Interviewer: The target is 50S ribosomal protein L7/L12 from the Terrabacteria group: MNKILNLLGLAKKARKLVLGTDTSVAMLKSNKLTLLVIATDASDSTYDKLEKKAYFYQVPVMYKFTTEELSNALGVNQVKVIGITDAGFASAILKEVERGDF

The starting minibinder is: SSFSEYGVTKEELKKLYELAKELGKKLHKEKGAPGMIKITSKIDPRLTMRIAWTKEGTPNAAPNRPATKKELEELIKLIREKLSQ

Here is the predicted structure of the unmutated complex.
Amino acid sequence: MNKILNLLGLAKKARKLVLGTDTSVAMLKSNKLTLLVIATDASDSTYDKLEKKAYFYQVPVMYKFTTEELSNALGVNQVKVIGITDAGFASAILKEVERGDF
Amino acid sequence: SSFSEYGVTKEELKKLYELAKELGKKLHKEKGAPGMIKITSKIDPRLTMRIAWTKEGTPNAAPNRPATKKELEELIKLIREKLSQ
């Protein structure tokens, strides 16, 4: 299993992430997100809703995985947006992005 | 991996991602803040490649679907054009 996907699964088990666009936007506005993860096959409207807010609140955005890959890693149905709420998990994920090829 | 269904080689994918990473680093240096751009294929406007970078300059890029060989060559060309600007 990819190390980033494993970290996402661990973050879910630790209750350190939220699922879905509306919840992630609410957490972003409350300054509770440390990393925003968006599926590569999310719609343009999903990206448009999230990107400006992530930039405004200075929260990094990560996308590498499809809806299917994210959903399988988290054991859920059809997740396109994940908000990481823990700085440690966000840092670990971003380090793996930097180390790995795309 | 995701491109293997279209006959795209590992070497071709590596080239695309290396150029995308280079562009992300360049844009980070220019903007001094986290950000993202979207590159849209002219062959099929539904194909996009997003390139983002963190506040620290860590680049992240992926297309929204696998590209055909022709589309991959196009994306490489478009990224190179932006690198030269």

Designer: All structures and binding effects here come from computation, not measurement.

Interviewer: The first trial changes the binder by Lys70Glu. Does it retain, exceed or fall short of the starting design's binding?

Designer: It retains it, by prediction. The change reverses a charge in the third helix, but neither version has a reliable placement on the target, so there are no contacts to compare. The starting design remains the parent sequence, the best so far, on which each trial builds.

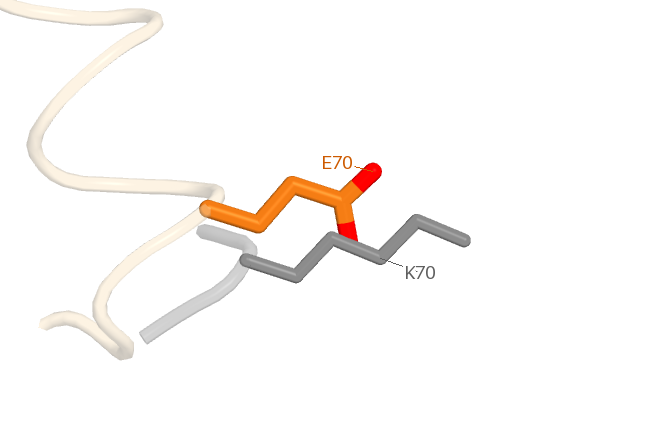
The binder's Lys70Glu, with the old side chain gray and the new orange; target residues, blue in close-ups, are too distant to appear. Each close-up shows one of several predicted models, with close polar atoms joined by dashes; the description keeps to bonds found in a majority of the models.

Interviewer: With Tyr17His and Arg50Lys, would the complex be more or less stable?

Designer: Less stable, as modelled. The second helix gets a smaller ring, and the second strand a different positive group. Neither design docks convincingly, so contacts cannot explain the decline. Both changes are discarded.

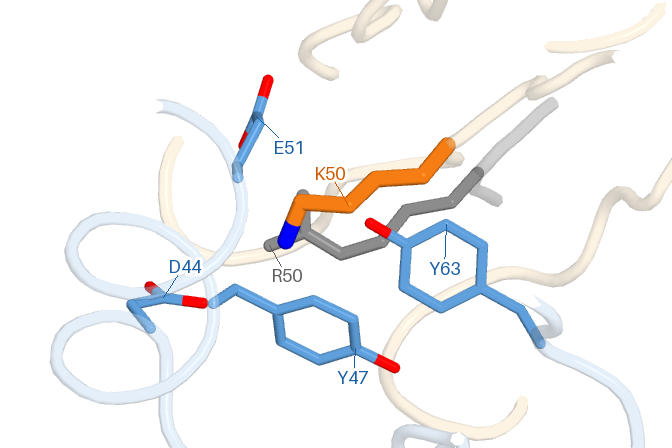
Arg50Lys beside the target's Asp44, Tyr47, Glu51 and Tyr63.

Interviewer: Would dropping Lys21Gly with Met36Leu mean missing a better binder?

Designer: No, predicted binding is about the same. The pair removes a side chain from the second helix and puts a branched one in the first strand. The placement stays uncertain, and the parent sequence stands.

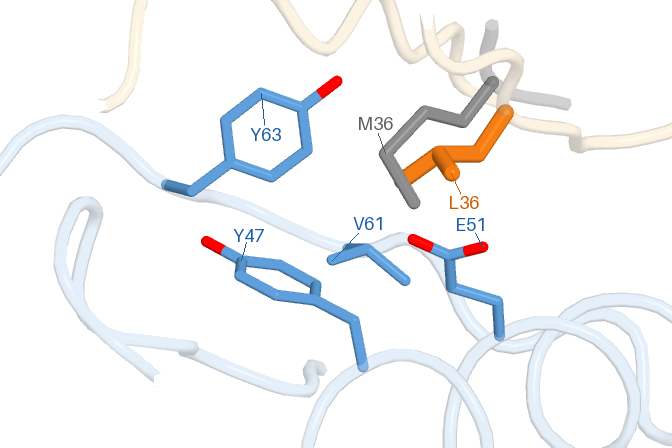
Met36Leu with the target's Tyr47, Glu51, Val61 and Tyr63.

Interviewer: Is the variant with Ala61Trp and Asn64Leu worse at binding than the parent sequence?

Designer: Yes, it is predicted to be worse, and is set aside. It adds hydrophobic surface to the third strand and a loop, but without a dependable pose I cannot say what that surface meets.

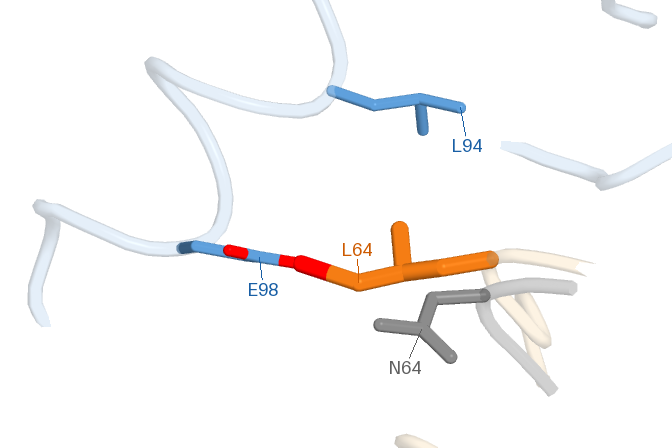
Asn64Leu near the target's Leu94 and Glu98, with the old binder laid onto the new pose.

Interviewer: Weaker or stronger: the binder with Pro59Leu and Ala62Met?

Designer: Weaker, by prediction, so neither is kept. Both put larger hydrophobic side chains in the third strand. The binder still has no settled position, leaving the cause unclear.

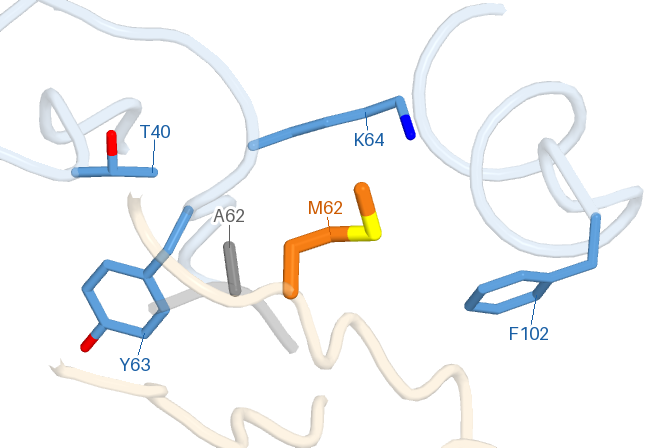
Ala62Met with the target's Thr40, Tyr63, Lys64 and Phe102.

Interviewer: Is Pro34Leu expected to increase affinity?

Designer: Yes, a large increase is expected. With proline in this loop, the binder has no reliable pose; with leucine, it docks, and the new side chain rests against the target's Tyr55, Gln58, Val59 and Pro60. Leucine probably suits that largely nonpolar patch, and removing proline may also free the loop's backbone. This becomes the parent sequence.

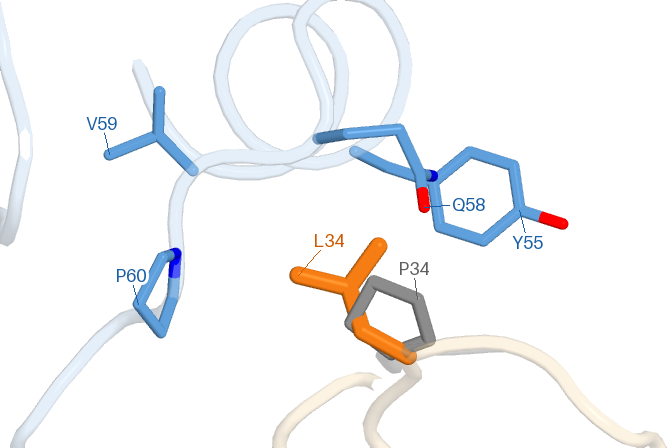
Pro34Leu with the target's Tyr55, Gln58, Val59 and Pro60.

Interviewer: Does Tyr17Arg with Ala61Lys retain, exceed or fall short of that binding?

Designer: It falls far short in the prediction. In the parent sequence, Tyr17 lies against the target's Phe102, while Ala61 grazes the target's Tyr63. With both positively charged, the pose becomes uncertain. Losing the aromatic pairing may matter, but the two effects cannot be separated. Neither change stays.

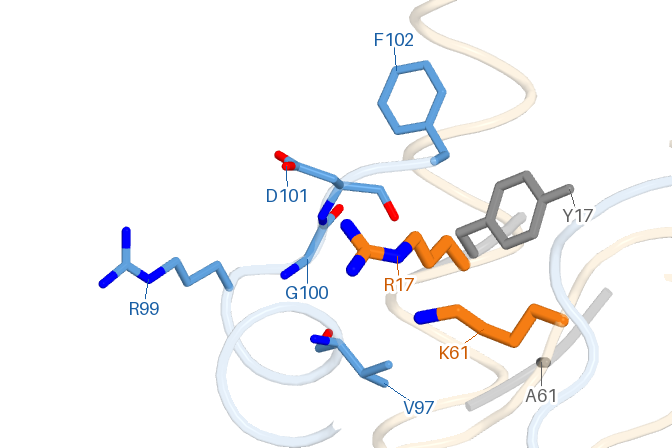
Tyr17Arg and Ala61Lys laid onto the earlier pose, near the target's Val97, Gly100 and Phe102.

Interviewer: If Arg50His and Pro59Phe go in, is the complex more or less stable?

Designer: Far less stable, as computed. The binder's Arg50 forms salt bridges with the target's Asp44 and Glu51 and leans on its Tyr47 and Tyr63; binder Pro59 only brushes target Val97. The variant has no clear placement and is rejected. Histidine, shorter and mostly neutral, probably cannot replace those bridges, though the phenylalanine may also hurt.

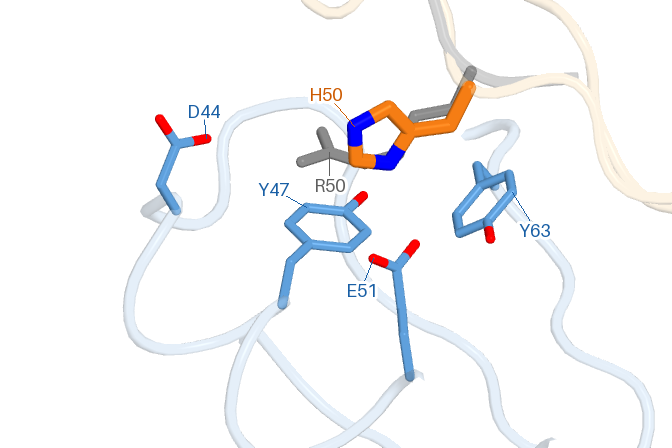
Arg50His laid onto the earlier pose, with the target's Asp44, Tyr47, Glu51 and Tyr63.

Interviewer: Would leaving out Lys15Glu with Ala33Arg mean missing a better binder?

Designer: Yes, keep them; predicted binding improves. In the binder's loop, Ala33 has no lasting contact, whereas Arg33 hydrogen-bonds to the target's Tyr55 and lies against it. Arginine's reach and flat, polar tip plausibly help. Binder position 15, in the second helix, has no steady contact either way, but its charge reversal could contribute. Both join the parent sequence.

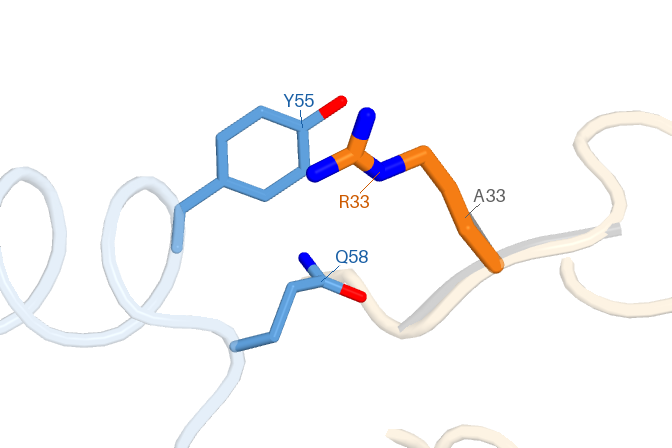
Ala33Arg beside the target's Tyr55 and Gln58.

Interviewer: Is the variant with Leu34Met and Met36Ile a worse binder?

Designer: Yes, it is modelled as worse. Compared with leucine, the binder's Met34 gains target Ala54 but loses Pro60. The binder's Ile36 keeps methionine's contacts with target Glu51 and Val61 and adds Tyr63. Leucine's branched shape may fit its patch better, but either change could be responsible, and neither is kept.

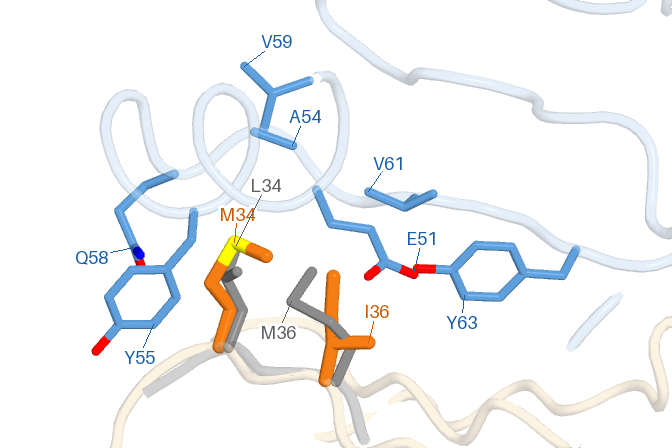
Leu34Met and Met36Ile among the target's Glu51, Ala54, Tyr55, Val61 and Tyr63.

Interviewer: Weaker or stronger with Ala52Ile?

Designer: Much weaker, by prediction. This second-strand alanine sits against the target's Tyr63, and isoleucine reaches its Tyr47 too. Contacts appear elsewhere, including a hydrogen bond from binder Arg50 to target Tyr63. However, binder Leu34 loses target Gln58 and Val59, and binder Thr54 loses target Leu94. I infer that the added bulk shifts the binder away from more useful packing. Alanine stays.

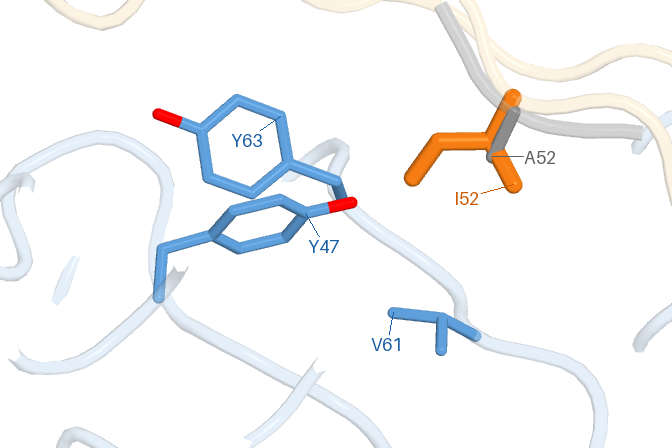
Ala52Ile with the target's Tyr47, Val61 and Tyr63.

Interviewer: Are Leu34Arg and Ala62Pro expected to raise affinity?

Designer: No, a large decrease is expected. The parent sequence has Leu34 on the patch around target Tyr55 and Pro60, and Ala62 against target Tyr63; the variant no longer docks reliably. A charge may suit that patch poorly, and proline, lacking a backbone amide hydrogen, may disrupt the third strand. Both are discarded.

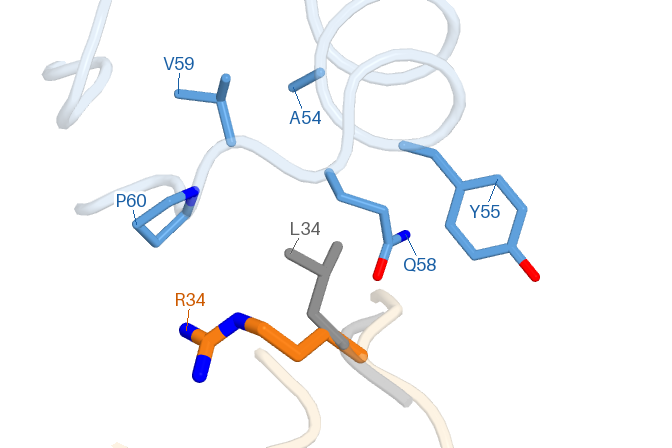
Leu34Arg laid onto the earlier pose, with the target's Ala54, Tyr55, Gln58, Val59 and Pro60.

Interviewer: With Tyr17Phe and Arg50Glu, does binding match, exceed or fall short of the parent sequence's?

Designer: It falls far short, as computed, and the pair is dropped. Beforehand, binder Tyr17 meets target Phe102, while binder Arg50 bridges to target Asp44 and touches Tyr47 and Tyr63. Afterwards, no pose is dependable. Phenylalanine preserves the ring, so I suspect repulsion between glutamate and the target's acidic residues, although the trial does not isolate it.

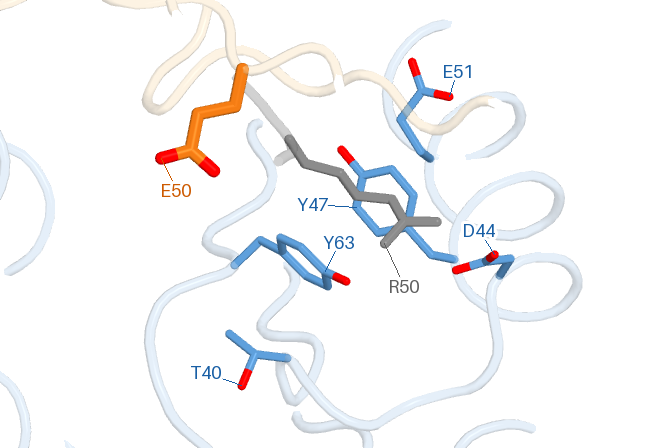
Arg50Glu with the target's Thr40, Asp44, Tyr47, Glu51 and Tyr63.

Interviewer: Would Lys38Tyr make the complex more or less stable?

Designer: Much less stable in the model. This first-strand lysine only skims the target's Asp44, yet with tyrosine the placement becomes uncertain. So light a contact hardly explains the loss; the positive charge may help, or the ring may not fit. Lysine stays.

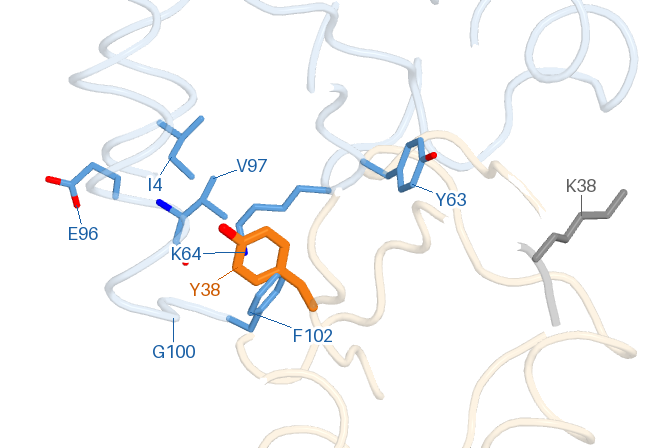
Lys38Tyr laid onto the earlier pose, with target residues including Tyr63, Lys64, Val97 and Phe102.

Interviewer: If I drop Ala62Pro with Asn64Val, do I miss a better binder?

Designer: No, drop them; predicted binding declines sharply. Binder Ala62 rests on target Tyr63, and binder Asn64 lightly touches target Thr40 and Asp41. The variant has no convincing pose. Both trials containing Ala62Pro end this way, which suggests that proline disturbs the strand, but neither tests it alone.

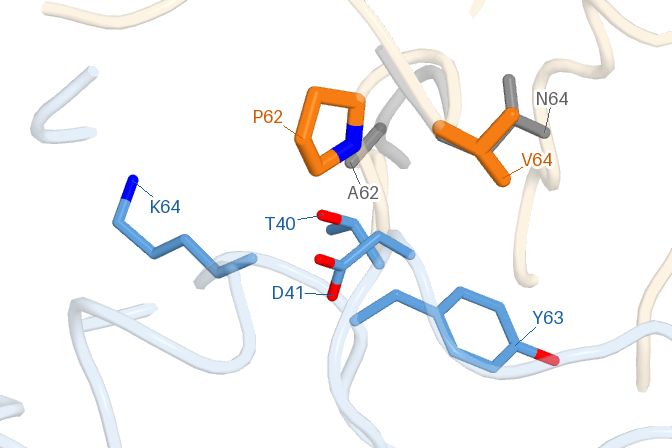
Ala62Pro and Asn64Val laid onto the earlier pose, near the target's Thr40, Asp41, Tyr63 and Lys64.

Interviewer: Does the variant with Ser2Pro and Thr58Ile bind worse than the parent sequence?

Designer: No, it is predicted to bind better, and both changes carry forward. Binder position 2, in the first helix, has no persistent target contact in either form. Position 58, in the third strand, lies against target Glu98 before and after. The contacts do not explain the gain, though isoleucine might cover the nonpolar stem of that glutamate better.

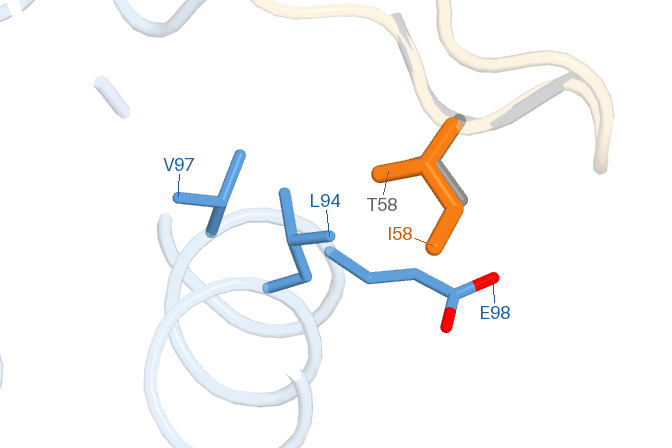
Thr58Ile with the target's Leu94, Val97 and Glu98.

Interviewer: Weaker or stronger: the binder with Tyr17Trp and Leu34Tyr?

Designer: Far weaker, as modelled. Binder Trp17 keeps the contact with target Phe102 and adds packing and a hydrogen bond to the backbone of Gly100. Binder Tyr34 keeps target Tyr55 and Pro60, gains Ala54 and Val61, and makes a backbone hydrogen bond to Gln58, but loses Val59. Binder Asn60 picks up target Val97, while binder Arg33 shifts its packing from target Tyr55 to Gln58. The larger rings may distort the fit despite the new bonds. The parent sequence stands.

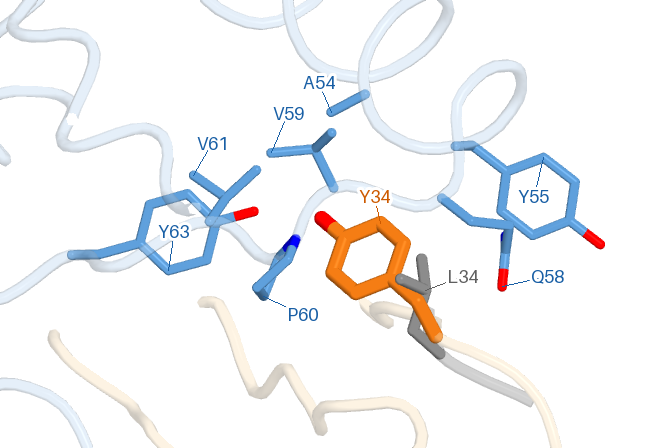
Leu34Tyr among the target's Ala54, Tyr55, Gln58, Val59, Pro60 and Val61.

Interviewer: Which design is best overall?

Designer: The one carrying Ser2Pro, Lys15Glu, Ala33Arg, Pro34Leu and Thr58Ile. It has a confidently modelled interface and is predicted to bind far better than the start.

Its sequence is: SPFSEYGVTKEELKELYELAKELGKKLHKEKGRLGMIKITSKIDPRLTMRIAWTKEGIPNAAPNRPATKKELEELIKLIREKLSQ

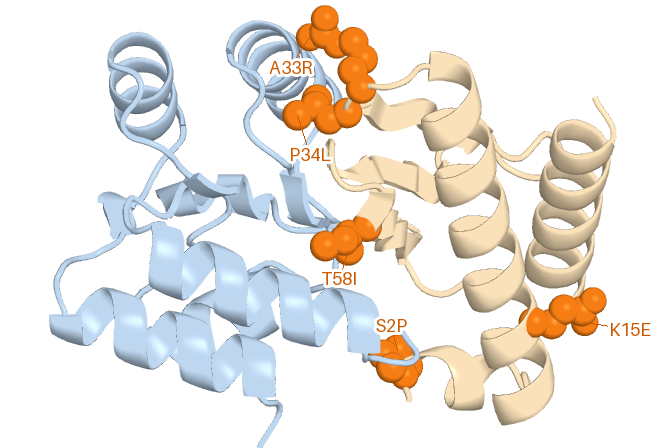
The final complex, with the target pale blue, the binder pale orange and side chains that differ from the start as orange spheres.

Interviewer: What does this target want from a binder?

Designer: The predictions favor leucine at binder position 34, against the target's Tyr55, Gln58, Val59 and Pro60; that is the only gain traced to a single change. They also favor arginine at 33, reaching target Tyr55, and at 50, pairing with target Asp44 beside Tyr47 and Tyr63, though that evidence comes from paired changes. Small side chains suit binder positions 52 and probably 62, both against target Tyr63.

Around these, the binder's Tyr17 meets target Phe102, its Met36 meets Glu51, its Thr54 meets Pro60 and Leu94, and its Ile58 meets Glu98. Its polar Lys21 and Asn60 hydrogen-bond to the target's backbone, the former at Gly100 and the latter at Val61 and Tyr63.

In the binder, the predictions disfavor isoleucine at 52 and tyrosine at 38. Paired changes also caution against replacing Tyr17, Leu34 or Arg50, or putting proline at 62. Preserving the fit appears to matter more than adding contacts through bulk.